# An antibody Fv against the toxin RelG

The surface covered by this binder combined a helical face, an adjoining loop and the exposed side of nearby strands. It belonged to the toxin RelG from unclassified Bacteroidales, whose sequence here may represent a single domain. All structures and binding effects were predicted by computation, and none was measured experimentally.

Target sequence: MYNVIFSKKAEKMLNKLPNDYYRLIKRHISSLEQNPRPFGYCKLVGSDDKYRIRTGDYRVVYSIKDDVLTVKVIKIDHRSEVYRV

Starting Fv: VH: DVQLQESGPSLVKPSQTLSLTCSVTGDFDSGDPWSWIRKFPGNRLEYMGYVASDGRTAYNPSLKSRISITRDTSKNQYYLDLNSVTTEDTATYYCANLNGPYWGQGTLVTVSA VL: DIVLTQSPATLSVTPGNSVSLSCRASQSVDFWLHWYQQKSHESPRLLIKYINFRESGIPSRFSGSGSGTDFTLSINSVETEDFGMYFCQQGNKLPLTFGGGTKLEIK

Predicted structure:
Amino acid sequence: MYNVIFSKKAEKMLNKLPNDYYRLIKRHISSLEQNPRPFGYCKLVGSDDKYRIRTGDYRVVYSIKDDVLTVKVIKIDHRSEVYRV
Amino acid sequence: DVQLQESGPSLVKPSQTLSLTCSVTGDFDSGDPWSWIRKFPGNRLEYMGYVASDGRTAYNPSLKSRISITRDTSKNQYYLDLNSVTTEDTATYYCANLNGPYWGQGTLVTVSA
Amino acid sequence: DIVLTQSPATLSVTPGNSVSLSCRASQSVDFWLHWYQQKSHESPRLLIKYINFRESGIPSRFSGSGSGTDFTLSINSVETEDFGMYFCQQGNKLPLTFGGGTKLEIK
């Protein structure tokens, strides 16, 4: 069972979310404790240990350290923030 | 946005290999898993498996000895091969990206002598 | 495999009335429960994801509820375009599985 920790950037974004999104994203992140590679995850190109899952219009970027059973949530971004035109 | 379209033969003889192609346009995130799902006569849906961006595959155990899902990143295409088909493999076949709401139109494949 | 059992198999309703469609899982699917609509000759259309989160562009008359093993899709004031098949789908455990469907038809 993995220990999940948060960067300060991820904590700040989490506290800014609307209540429904906050609950949904917390549920997705909590599920990483038992399975850090759930259906729909992808490994980020150019990174050895960074991963992404999607939760509605948000993306959760995290790292996995299998040898110490730790998941670090690095950032949470809104989809529109990533692809602003 | 993202559009998917299945292509391949509509009629396959028993014991042959069913081969389908999923062509994707508008894909801005090629890291997602790409799935195949089929719908049998009588409205039963069956998840067949996926291929992910890192080449990882996962197949429904009911199909694991017969199924292969592959991709060609240069063509933005995803392929289903189902070996040794029988009439019970008659279905409408869909490709899908289940991280989003994206499904192809579906293609009916009939397995008949 | 996680079996999803949908009931009723067919539901006849007069437009304007409200309905509830049931999905029951053989084991917990946690929050990984989604609802699709499929009309004749169309692909499945995602309505509700993660139990109760409506997909963008889906009318507010559709809502989802439930937890663990018992889930409900509710349609308030059914409109004529709502008739068709409805499927639940679980994403908790591979292989992903679908329910047998509920046919919503005009009474």

Binder residues carry H: for the heavy chain or L: for the light chain, numbered sequentially along each chain. Residues without a prefix, such as H28 and L24, are the target's. Each candidate was made from the best design so far and compared with it.

## The helical face and the F39 loop

The first candidate changed Y to Q at position L:50 and was expected to be a much weaker binder. This CDR-L2 tyrosine had rested against L24 and H28 on the helical face, and with glutamine no reliable binding arrangement emerged. A flexible amide probably could not replace the broad ring.

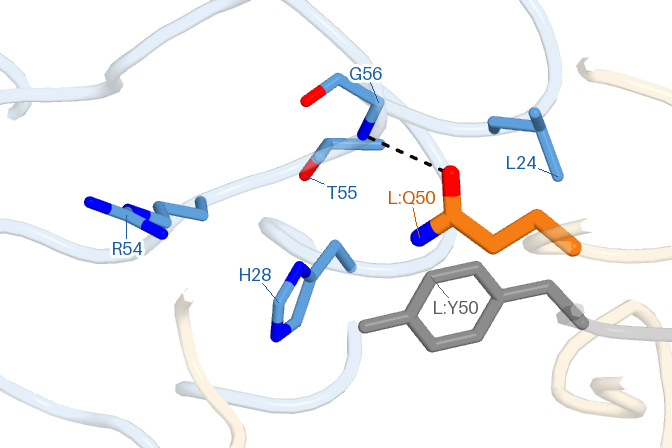
Y to Q at L:50 beside L24, H28 and R54, with the old side chain gray, the new one orange and target residues blue. The close-ups each come from a single predicted structure, whose polar contacts are dashed; a bond that most other predictions lack is treated as absent in the text.

With L to K at position L:94, predicted affinity was far lower. The CDR-L3 leucine had only grazed F39, and the variant could not be placed with confidence. So slight a contact explained little, though a charge may have been unwelcome beside the nonpolar ring.

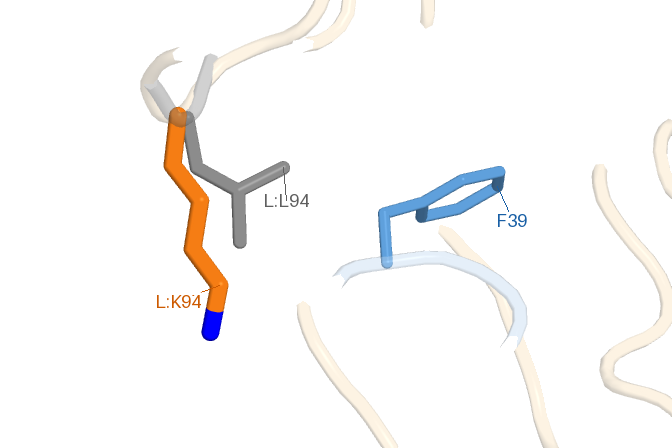
L to K at L:94, near F39.

Pairing Y to F at position H:50 with Y to N at position H:102 was predicted to diminish binding sharply. H:Y50 in CDR-H2 had packed against F39, while H:Y102 in CDR-H3 had just brushed R79. The modelled complex became uncertain, and neither mutation could be singled out.

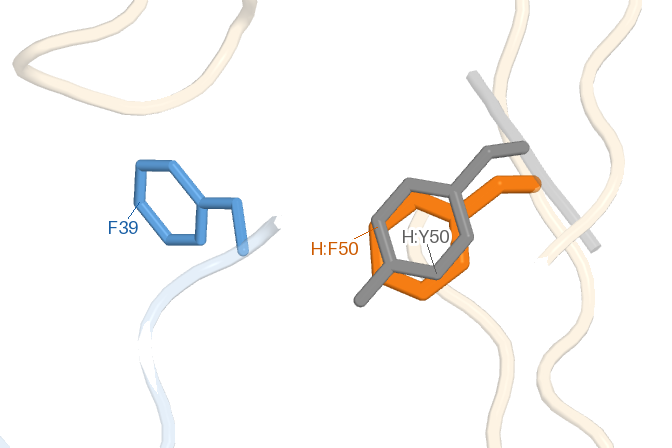
Y to F at H:50, beside F39.

## Around R27 and H28

Changing I to E at position L:51 was predicted to boost binding. The CDR-L2 isoleucine had made no lasting contact, whereas glutamate formed a salt bridge with R27. Giving that arginine a negative partner likely explained the gain, and this became the best design so far.

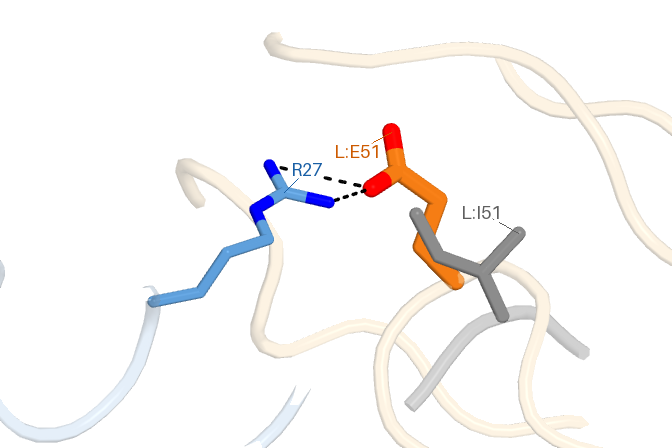
I to E at L:51, beside R27.

A candidate with Y to E at position H:102 and Y to I at position L:50 was predicted to bind far more weakly. It removed the ring skimming R79 and the ring lying on L24 and H28, and yielded no dependable complex. Isoleucine was nonpolar but may have had the wrong shape, although the mutation at H:102 could also have been responsible.

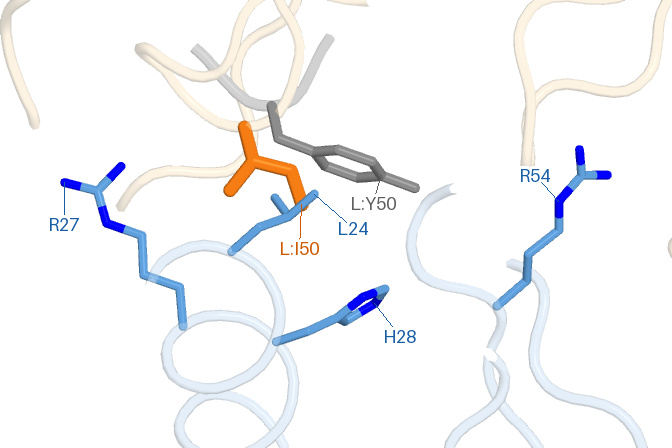
Y to I at L:50, among L24, R27, H28 and R54.

D to S at position L:30 and F to Y at position L:31 together gave a candidate expected to be a stronger binder. Both lay in CDR-L1. L:D30, originally salt-bridged to R27, by now hardly reached it, and serine made no steady contact. L:F31 had packed against L24, R27 and H28. Tyrosine instead lay against R27, H28 and S31, hydrogen bonding to the backbone of R27 and H28 and to the H28 side chain. Its hydroxyl plausibly helped, even as L:W32 lost its packing on H28, but neither mutation was tested alone. Both were kept.

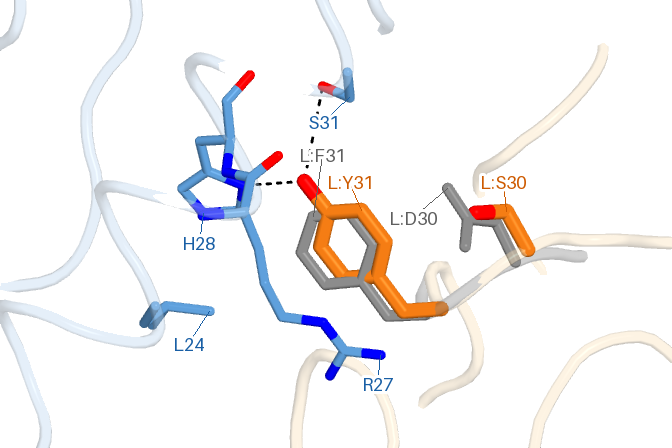
F to Y at L:31 and D to S at L:30, with L24, R27, H28 and S31.

## The loop from F39 to Y41 and the neighboring helices

Predicted affinity was much lower after N to Y at position H:99 and F to V at position L:53. The CDR-H3 asparagine had sat against G40 and hydrogen bonded to its backbone, while the CDR-L2 phenylalanine had covered D20, Y21 and L24. No convincing placement remained. Tyrosine may have crowded the loop, or valine may have left the helical patch uncovered.

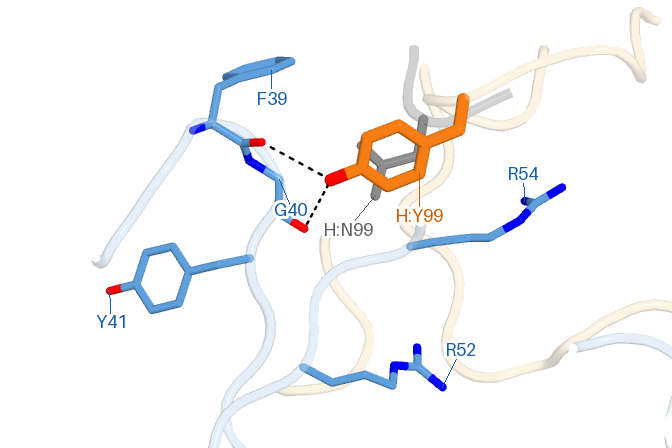
N to Y at H:99, with F39, G40, Y41, R52 and R54.

The next candidate combined Y to F at position H:50 with S to G at position H:53, and was predicted to bind more tightly. Phenylalanine packed against F39 as tyrosine had, and neither residue at H:53, also in CDR-H2, engaged the target steadily. The contacts did not explain the gain. Both mutations were carried forward, and their result hinted that the earlier loss with H:F50 had come from H:N102, although the background differed.

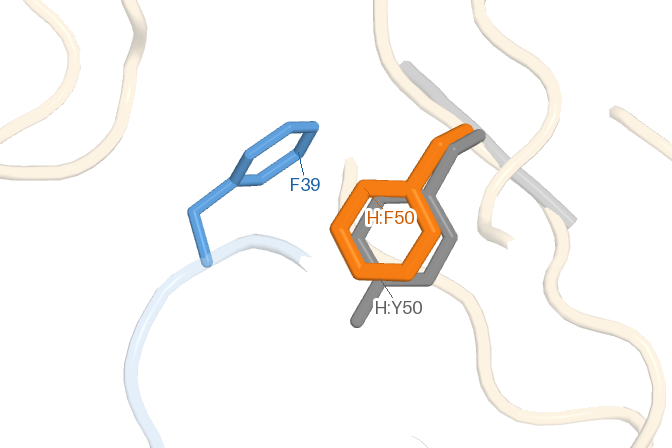
Y to F at H:50, next to F39.

Mutating Y to G at position L:31 was predicted to diminish binding greatly. The tyrosine's hydrogen bonds and its packing against R27, H28 and S31 gave way to faint contact with R27 and H28. Glycine had no side chain to cover the helix, which likely accounted for the loss.

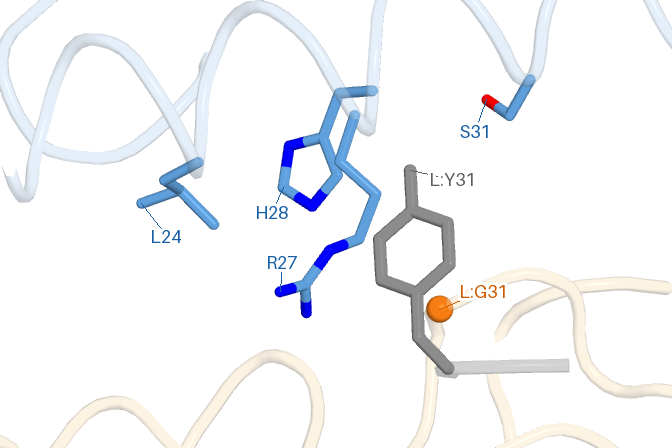
Y to G at L:31, facing L24, R27, H28 and S31.

With R to W at position H:56 and Y to D at position L:50, the candidate was expected to be a far weaker binder. The CDR-H2 arginine had lain against Y41, hydrogen bonding to its backbone and side chain, and L:Y50 had covered L24 and H28. The variant's position on the target was unresolved. Either mutation could have mattered, since tryptophan offered fewer hydrogen bond donors and aspartate was a poor match for a leucine.

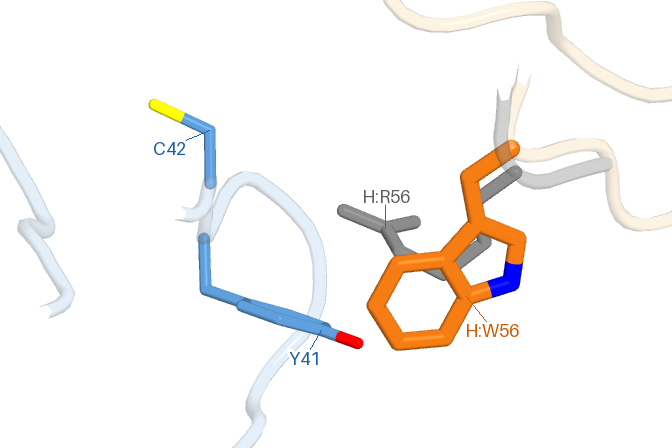
R to W at H:56 near Y41 and C42, with the variant laid onto the earlier design's pose.

S to R at position H:35 gave a much lower predicted affinity. The CDR-H1 serine had lightly touched F39, and arginine found no stable partner. L:L94 gained packing against F39, but H:P33 lost its own, and the salt bridge from H:D27 to R79 disappeared. The long, charged side chain probably disturbed the fit around it.

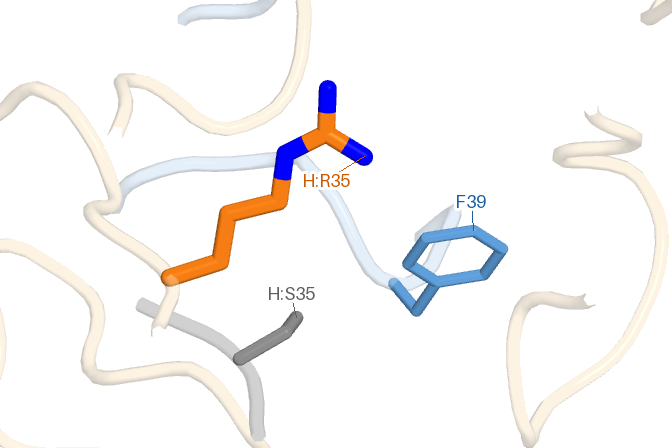
S to R at H:35, near F39.

## The arginine patch and the helical edge

The candidate with D to Y at position H:32 was predicted to bind much more weakly. This CDR-H1 aspartate had formed salt bridges with R52 and R54 on the strands, and without it no trustworthy complex was obtained. A bulky, neutral ring presumably could not stand in for a compact negative charge.

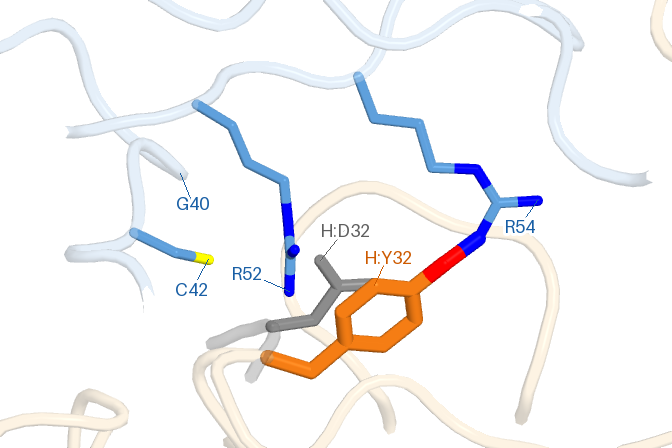
D to Y at H:32, with G40, C42, R52 and R54.

Also in CDR-H1, D to T at position H:29 and P to T at position H:33 were together predicted to diminish binding severely. H:D29 had paired with R52, and H:P33 had nestled against F39 and G40. The binding arrangement became unclear, perhaps through the lost charge, the lost rigidity of proline, or both.

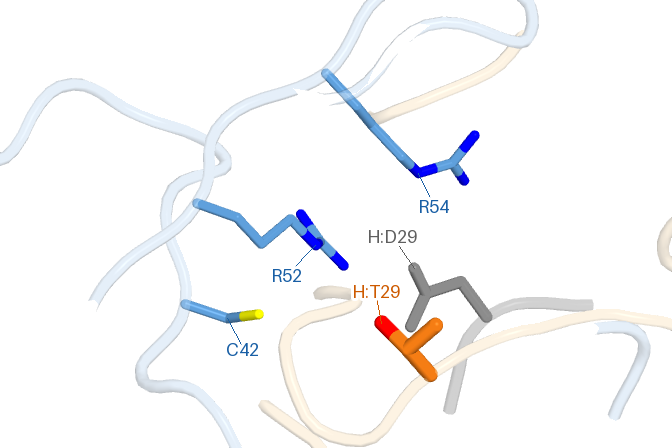
D to T at H:29 near C42, R52 and R54, with the variant laid onto the earlier design's pose.

After F to L at position L:53, the design was expected to be a much weaker binder. Leucine still packed against D20 and L24 but no longer against Y21. Elsewhere, H:D27 gained a backbone hydrogen bond to R79, L:Y31 packed against L24 and L:W32 against H28. These gains apparently did not make up for the missing aromatic contact.

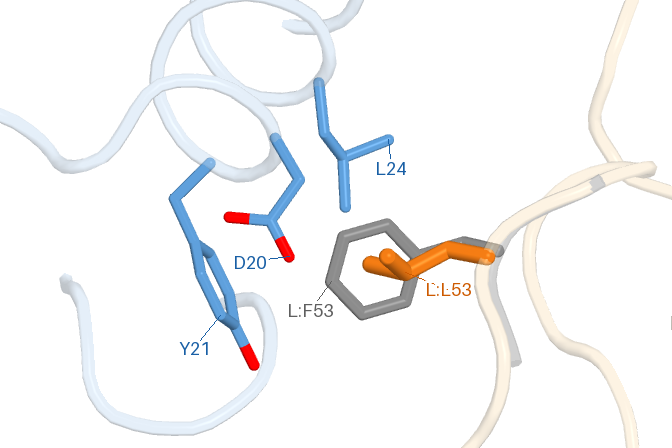
F to L at L:53, with D20, Y21 and L24.

Changing D to K at position H:27 gave a lower predicted affinity. The aspartate in CDR-H1 had formed a salt bridge with R79, whereas lysine merely skimmed R84. The reversed charge probably suited this arginine-rich region poorly.

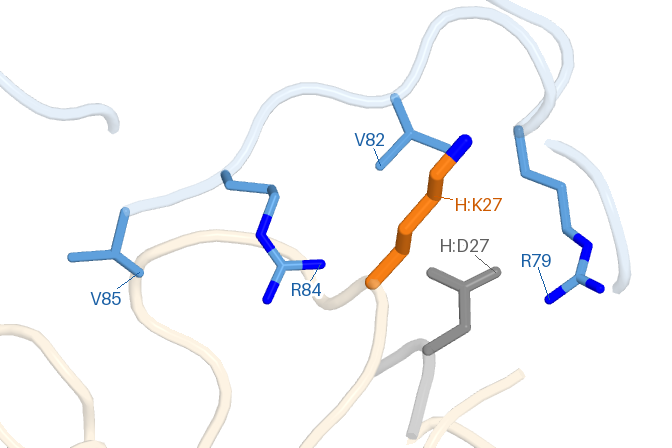
D to K at H:27, with R79, V82, R84 and V85.

## The whole interface

The best design overall carried L:S30, L:Y31, L:E51, H:F50 and H:G53. It was predicted to bind far more tightly than the starting Fv, with moderate confidence in the modelled interface.

Final Fv: VH: DVQLQESGPSLVKPSQTLSLTCSVTGDFDSGDPWSWIRKFPGNRLEYMGFVAGDGRTAYNPSLKSRISITRDTSKNQYYLDLNSVTTEDTATYYCANLNGPYWGQGTLVTVSA VL: DIVLTQSPATLSVTPGNSVSLSCRASQSVSYWLHWYQQKSHESPRLLIKYENFRESGIPSRFSGSGSGTDFTLSINSVETEDFGMYFCQQGNKLPLTFGGGTKLEIK

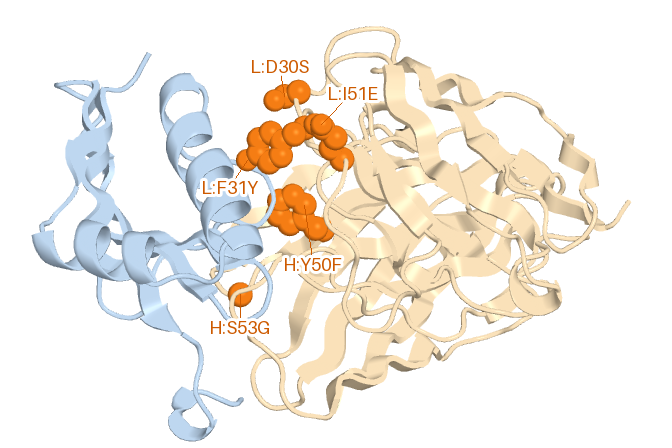
The final complex, with the target pale blue, the binder pale orange and side chains that differ from the start as orange spheres.

## What RelG wants from a binder

The predictions favored acidic side chains opposite the target's arginines: H:D32 at R52 and R54, H:D27 at R79, and L:E51 at R27. H:D29 also paired with R52, though it was never tested alone.

On the helical face they favored aromatic rings, with L:Y50 over L24 and H28, L:F53 reaching Y21, and L:Y31 both packing and hydrogen bonding around R27 and H28. At the loop, the best model surrounded F39 with nonpolar H:P33, H:F50, H:L98 and L:L96, while H:N99 and H:R56 hydrogen bonded to G40 and Y41. These loop roles rested on modelled contacts and, at most, paired mutations.

The predictions argued against removing those rings or acidic groups, and against placing positive charges near F39 at H:35 or L:94. Both candidates that replaced H:Y102 also fared poorly, so even light contacts deserved caution.